# Reshaping a nanobody against a Bacillota RNA helicase

The target, an RNA helicase from Bacillota or possibly one domain of it: MDNENLLNSIYQNIAMVLETIPEIRKITTDCDFKALIISQEEEYQNLSDSVKDTITSNGDSTEELNDLLKTYSEWITKLKAMSDKNVSHLSEMCIQGYTMGMIKAIQKNHFYCDASKEAKHFGDKLISLHEKSIQDLKKYL

The starting binder, a 115-residue nanobody: QLQLVESGGGLVQAGGSMRLSCAASRNTRNQMMGWHRQAPGKQRELVAKIFIRFPVFADSVKGRFTISRDNTKNTVYLQMNSLKVEDTAVYYCAAFEYGGKPSYWGQGTQVTVSS

A model of the two together, with the target as the first chain:
Amino acid sequence: MDNENLLNSIYQNIAMVLETIPEIRKITTDCDFKALIISQEEEYQNLSDSVKDTITSNGDSTEELNDLLKTYSEWITKLKAMSDKNVSHLSEMCIQGYTMGMIKAIQKNHFYCDASKEAKHFGDKLISLHEKSIQDLKKYL
Amino acid sequence: QLQLVESGGGLVQAGGSMRLSCAASRNTRNQMMGWHRQAPGKQRELVAKIFIRFPVFADSVKGRFTISRDNTKNTVYLQMNSLKVEDTAVYYCAAFEYGGKPSYWGQGTQVTVSS
């Protein structure tokens, strides 16, 4: 139960990145920033694939799915409402998204305390990837 | 203004299969979509919903129904297998608003499972 719940939460967390961060790539004209975003997408895709290969049963929580929809909708609405989509503002949007994901990943790693070492390791990898992604974006603020 | 049009309903024998389609009037790639059903004399109930690639199913249909989407056609599918008489209902396609409440509905399609 905890093992699959943790793995599914990690998979959902990564999926939010993969459905949101490409929207930033489509907007920006800065070549260096775009290259960073592409690199981040690739790292998240690789982690997503590894986690998916480990999942043996899908999560099935209406509350979690509703939370995902709400989180996604709020972030996209903020992006669409932004009047000046310069690199600094786009970097801020990415950092806010990654920070939200990182906090959730930390909370889930703690909450599912009976999950396997392998699932906890994926949780740690996700947390570290969010930290690295935030750090790499700071210079564009 | 999102319009949803269901198709694929009809009469099927118990144990049979049927696939429902829901065509949307615009791109719903980033929208939660789903199916509800209403049997005679009962309240409308959730059957399945999907956001991105993450489905949720009512307990009564788990393992028998699947939900999928084709974003190139703006269409959501409900594949219903191992149908039972109690699956007889009008099936409604829905799109969900923030907080998970349905905000757009199709007109419904009748599914009748005979014994």

The site is mostly helical. Target residues L65, L68, L69 and Y72 form a hydrophobic patch, joined by Y11 and A15 and bordered by the acidic E19 and D60. The nanobody meets this surface mainly through its CDR2 loop, including F51 and F54.

All structures and outcomes here are computed predictions, untested by experiment. Numbering runs sequentially along each chain, without an antibody scheme. Every replacement is in the binder, and each mutant is compared with the current lead, the best design so far.

## Mutant 1: I52N

What happens when a CDR2 isoleucine becomes a polar asparagine?

Prediction: Computed binding goes down sharply. I52 rests against target E19, whereas the mutant has no reliable pose. Isoleucine's shape and nonpolar surface may help seat the loop.

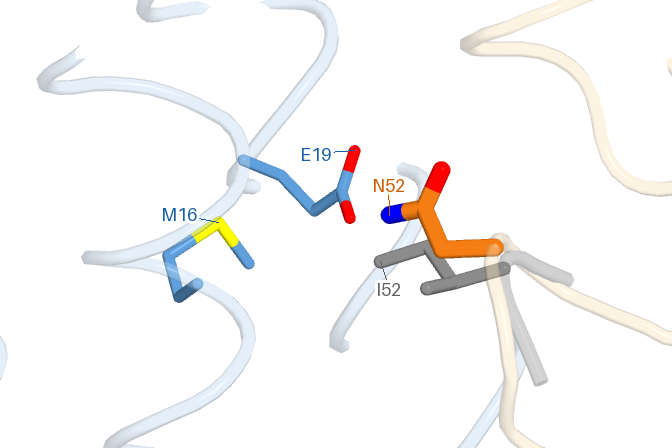
I52N near target M16 and E19, with the old side chain gray, the new one orange and target residues blue. Only one of the repeated predictions is pictured each time, with dashes for its possible hydrogen bonds; a bond that most other predictions lack is treated as absent in the text.

## Mutant 2: R53V, F54H, Y98L, G99H

How do paired replacements in CDR2 and CDR3 fare?

Prediction: The mutant badly underperforms in silico. In the lead, R53 touches target Y11, F54 lies against target Y11, Q12, A15 and L68, Y98 meets target S73, and G99 grazes target N66. The mutant cannot be placed confidently. Making position 54 more polar is one possible cause.

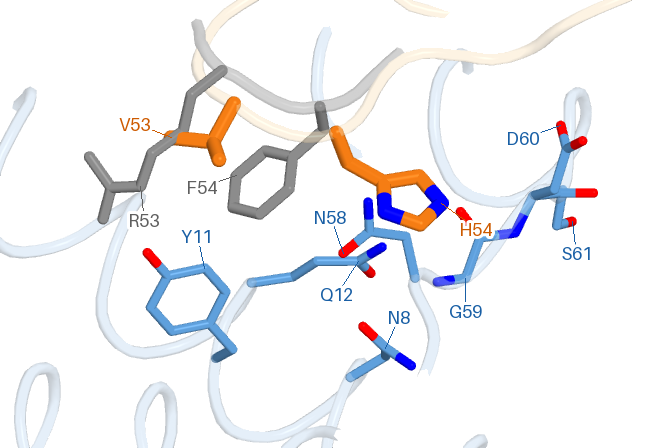
F54H and R53V, overlaid on the lead's pose, near target Y11, Q12 and D60.

## Mutant 3: M32L, F57Y

What about leucine in CDR1 and tyrosine in CDR2?

Prediction: The modelled interaction gets weaker. M32 covers target L65 and L69, and F57 makes a backbone hydrogen bond to target D60. The mutant's pose is too uncertain to show which replacement matters.

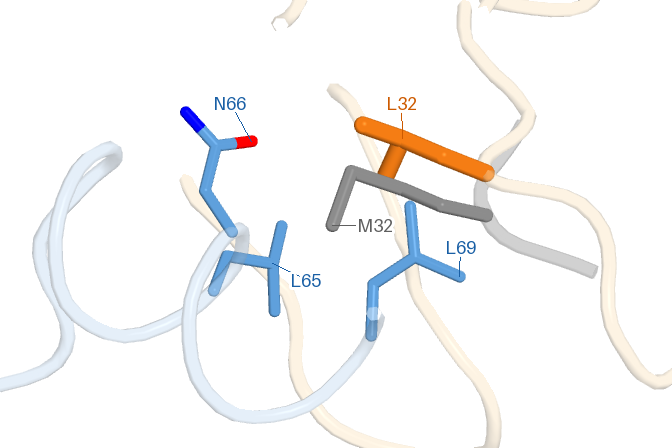
M32L beside target L65, N66 and L69.

## Mutant 4: N30H

What does a histidine do at this CDR1 position?

Prediction: It is predicted to boost binding. N30 simply leans on target Y72, while H30 contacts both E19 and Y72 of the target and hydrogen-bonds to each. A flat ring with polar nitrogens plausibly suits this meeting of an acid and a tyrosine. This mutant becomes the current lead.

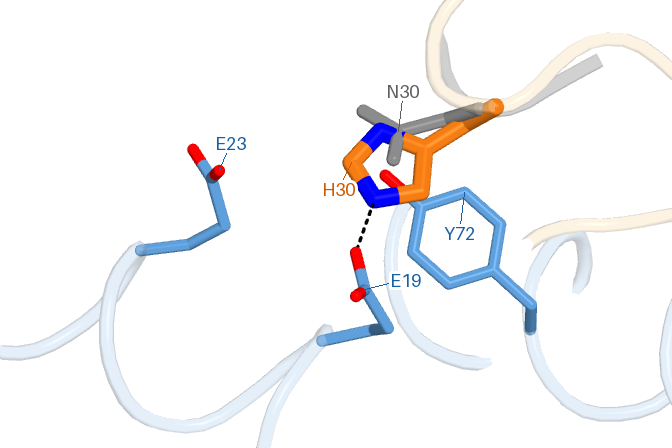
N30H with target E19, E23 and Y72.

## Mutant 5: R53E, P55A, Y98P, P102E

What follows from reversing a CDR2 charge and rearranging prolines in CDR2 and CDR3?

Prediction: Computed binding goes up, and all four replacements carry forward. Position 53 gives up a salt bridge to target E19 but adds a hydrogen bond to target Y11, whose hydroxyl suits a carboxylate. P98 keeps tyrosine's contact with target S73 and drops target K70. Position 55 stays peripheral, and 102 has no steady partner. With neighboring contacts also shifting, no single replacement can take the credit.

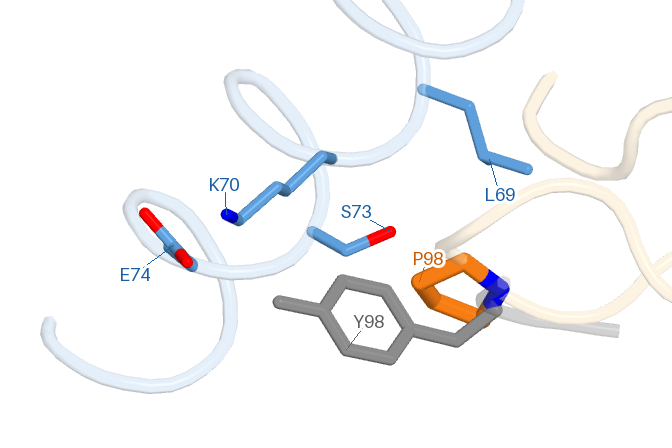
Y98P near target L69, K70 and S73.

## Mutant 6: M32L, E97N, G99V, G100E

How does M32L fare alongside three CDR3 replacements?

Prediction: The combination outperforms in silico and becomes the current lead. Where glycine had no steady contact, V99 rests on target Y72 and I76, plausibly extending the hydrophobic interface. E100 just reaches target K80, N97 has no stable partner, and P98 gains a backbone hydrogen bond to target S73. L32 retains target L69 but leaves target L65, which binder K49 now touches.

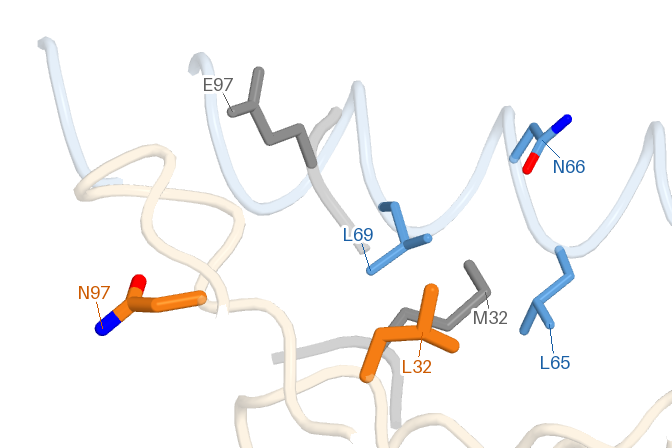
M32L and E97N near target L65, N66 and L69.

## Mutant 7: L32M, I52H

What if methionine returns to CDR1 while histidine enters CDR2?

Prediction: The pair is computed to be strongly unfavorable. M32 regains target L65 and H52 adds a hydrogen bond to target E19, while V99 loses target Y72. These contacts hardly explain so large a drop, but they show that an extra hydrogen bond guarantees nothing.

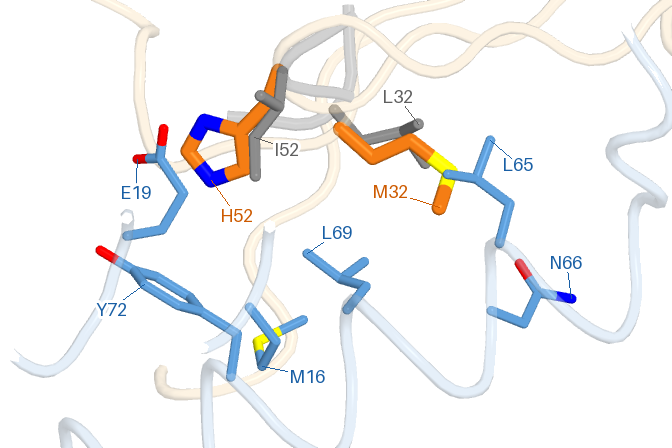
L32M and I52H with target E19, L65, L69 and Y72.

## Mutant 8: H30G, I52L, P98A, V99E

What is the effect of these replacements across all three loops?

Prediction: The modelled interaction gets much weaker. G30 loses histidine's hydrogen bonds to target E19 and Y72, and charged E99 only skims the surface where valine covered target Y72 and I76. Those losses seem the likeliest causes, since L52 still meets target E19 and A98 still meets target L69 and S73.

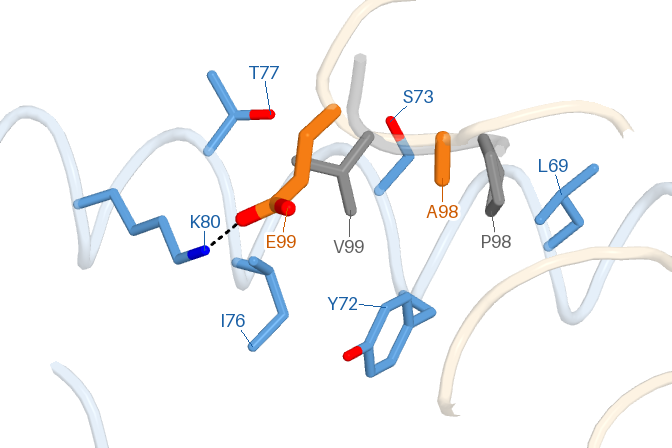
V99E and P98A near target L69, Y72, S73 and I76.

## Mutant 9: R29L, F51W, I52W, E53T

How do two CDR2 tryptophans and two fewer charges play out?

Prediction: Computed binding falls steeply. The larger rings reach further, W51 adding target L65 and W52 adding target A15, M16 and Y72. However, L29 in CDR1 loses the salt bridge to target E19, and T53 loses the hydrogen bond to target Y11. Extra bulk apparently does not make up for those polar pairings.

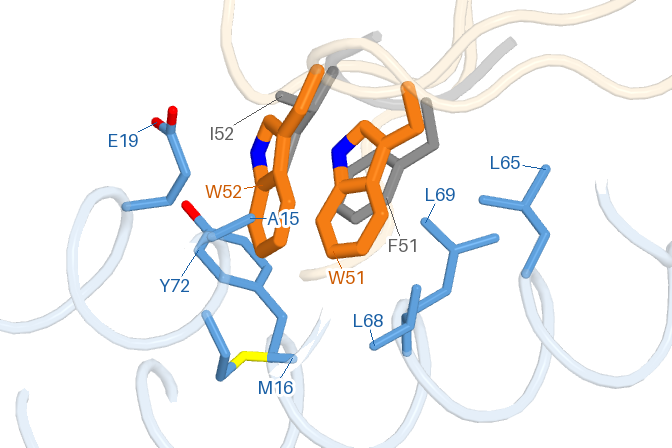
F51W and I52W among target A15, E19, L65 and Y72.

## Mutant 10: L32F, F51Y, F54Y, A55G

What comes of a CDR1 phenylalanine plus two tyrosines and a glycine in CDR2?

Prediction: The set is predicted to diminish binding greatly. The lead's L32, F51 and F54 cover the hydrophobic patch, including target L68 and L69, while A55 brushes target D60. No dependable pose emerges for the mutant. Crowding or buried hydroxyls could be responsible.

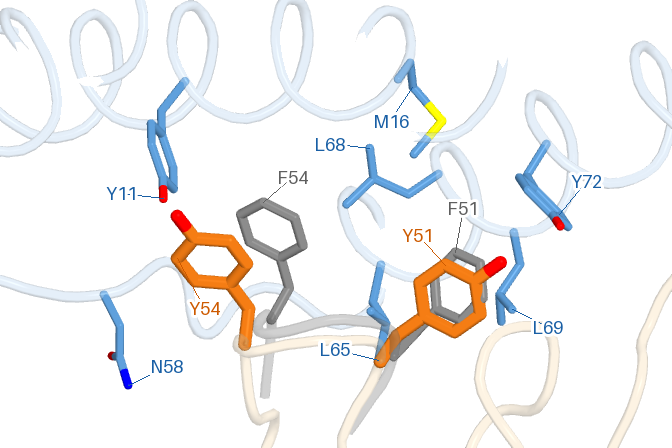
F54Y and F51Y, overlaid on the lead's pose, near target Y11, L68, L69 and Y72.

## Mutant 11: Q31L, M33L

What happens with leucines on both sides of binder L32?

Prediction: The modelled interaction gets stronger, making this the current lead. Neither position steadily touches the target before or after. Elsewhere, E53 gains a salt bridge to target K52 and P98 reaches target Y72. The effect seems indirect, perhaps through how CDR1 supports the neighboring loops.

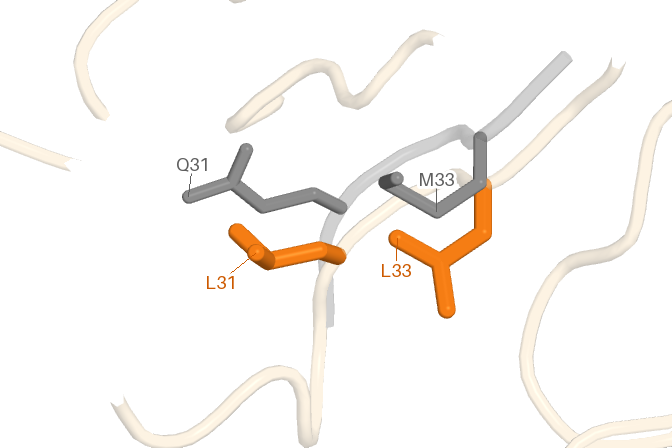
Q31L and M33L, with no target residue close enough to draw.

## Mutant 12: H30L, F51V, F54W, V56Y

How does the binder respond to leucine at 30 and resized CDR2 side chains?

Prediction: It underperforms by a wide margin in silico. Leucine cannot reproduce H30's hydrogen bonds to target E19 and Y72, and the other replacements may disturb the fit around target L65 and L68. Without a trustworthy pose, these remain inferences.

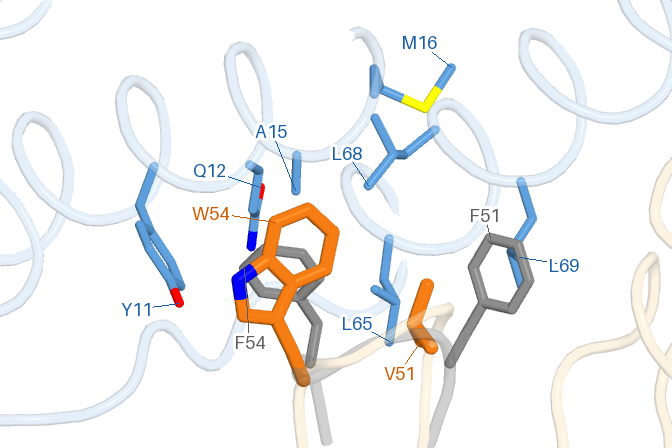
F54W and F51V near target Y11, A15, L65 and L68.

## Mutant 13: L32W, F54H

What about tryptophan in CDR1 with histidine in CDR2?

Prediction: Computed binding drops far below the lead's, and the mutant's placement is uncertain. Tryptophan may be too large where L32 meets target L69, and histidine too polar where F54 meets target A15 and L68.

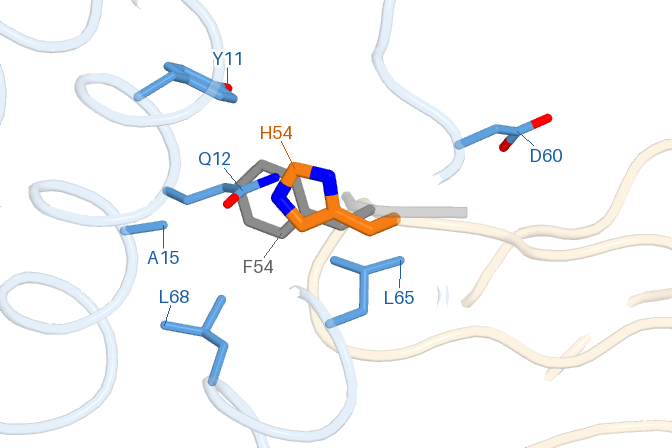
F54H beside target Y11, Q12, A15 and L68.

## Mutant 14: L32I, F51K, E53I, P98G

What results from altering CDR2's charges along with one residue in each other loop?

Prediction: The change is computed to be highly unfavorable. No convincing pose is found. Lysine would bring charge to the target leucines that F51 covers, and I53 cannot form glutamate's bonds to target Y11 and K52. The other replacements alter residues touching target L69 and may also contribute.

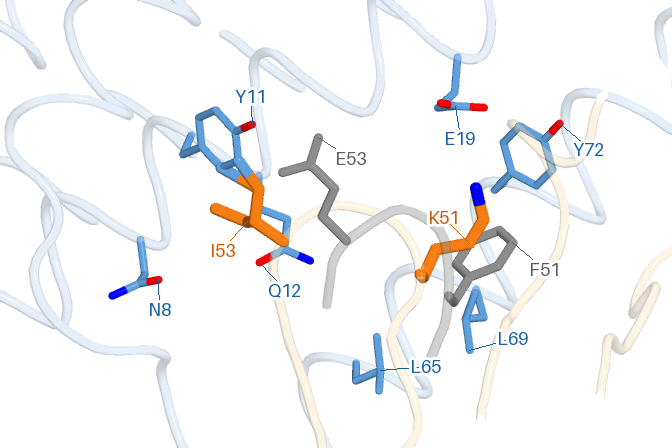
E53I and F51K near target Y11, L65, L69 and Y72.

## Mutant 15: K49F, E53V, A55R, V99I

How do three CDR2 replacements combine with a larger side chain in CDR3?

Prediction: The modelled interaction weakens greatly. F49 keeps lysine's contact with target L65, and R55 gains backbone hydrogen bonds with target D60. But V53 forfeits the polar bonds to target Y11 and K52, I99 loses target Y72, and H30 loses its hydrogen bond to target E19. The losses probably outweigh the gains.

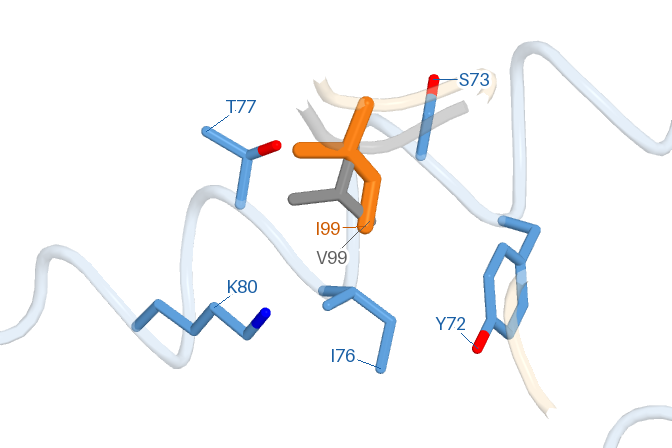
V99I near target Y72, I76 and K80.

## Mutant 16: F57Y

What does adding one hydroxyl to CDR2 do?

Prediction: Computed binding is essentially unchanged, so the current lead stays. Neither ring has a steady target contact here. This hints that M32L drove mutant 3's decline, although the surrounding sequence differs and M32L later joined a favorable combination.

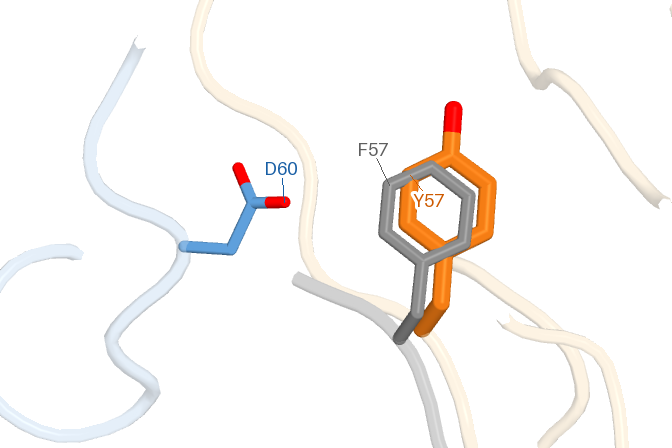
F57Y near target D60.

## The resulting design

Mutant 11 is the best overall, with predicted binding far better than the starting design's. It carries N30H, Q31L, M32L, M33L, R53E, P55A, E97N, Y98P, G99V, G100E and P102E, and its interface is modelled with confidence.

Its sequence: QLQLVESGGGLVQAGGSMRLSCAASRNTRHLLLGWHRQAPGKQRELVAKIFIEFAVFADSVKGRFTISRDNTKNTVYLQMNSLKVEDTAVYYCAAFNPVEKESYWGQGTQVTVSS

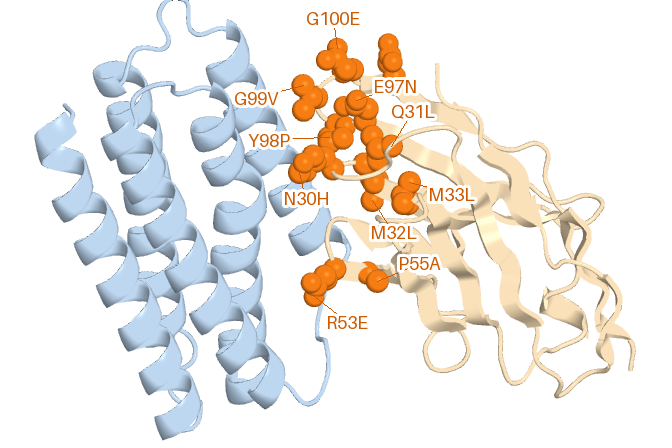
The final complex, with the target pale blue, the binder pale orange and side chains that differ from the start as orange spheres.

## What this target wants from a binder

The predictions favor a closely fitted hydrophobic center. Binder F51 covers target L65, L68, L69 and Y72, while binder F54 reaches toward target Y11 and A15. Smaller nonpolar binder residues, L32, V56, P98 and V99, extend that coverage as far as target I76.

Around the center, they favor matched polar partners: binder R29 for target E19, binder H30 for target E19 and Y72, binder E53 for target Y11 and K52, and binder E100 for target K80. Binder L31 and L33 appear to help indirectly as a pair.

The clearest evidence comes from single replacements, which favor histidine at 30 and isoleucine at 52 over asparagine. Less directly, the combined mutants argue against replacing F51, I52 or F54, putting an aromatic ring at 32, or trading the polar partnerships for more nonpolar contact.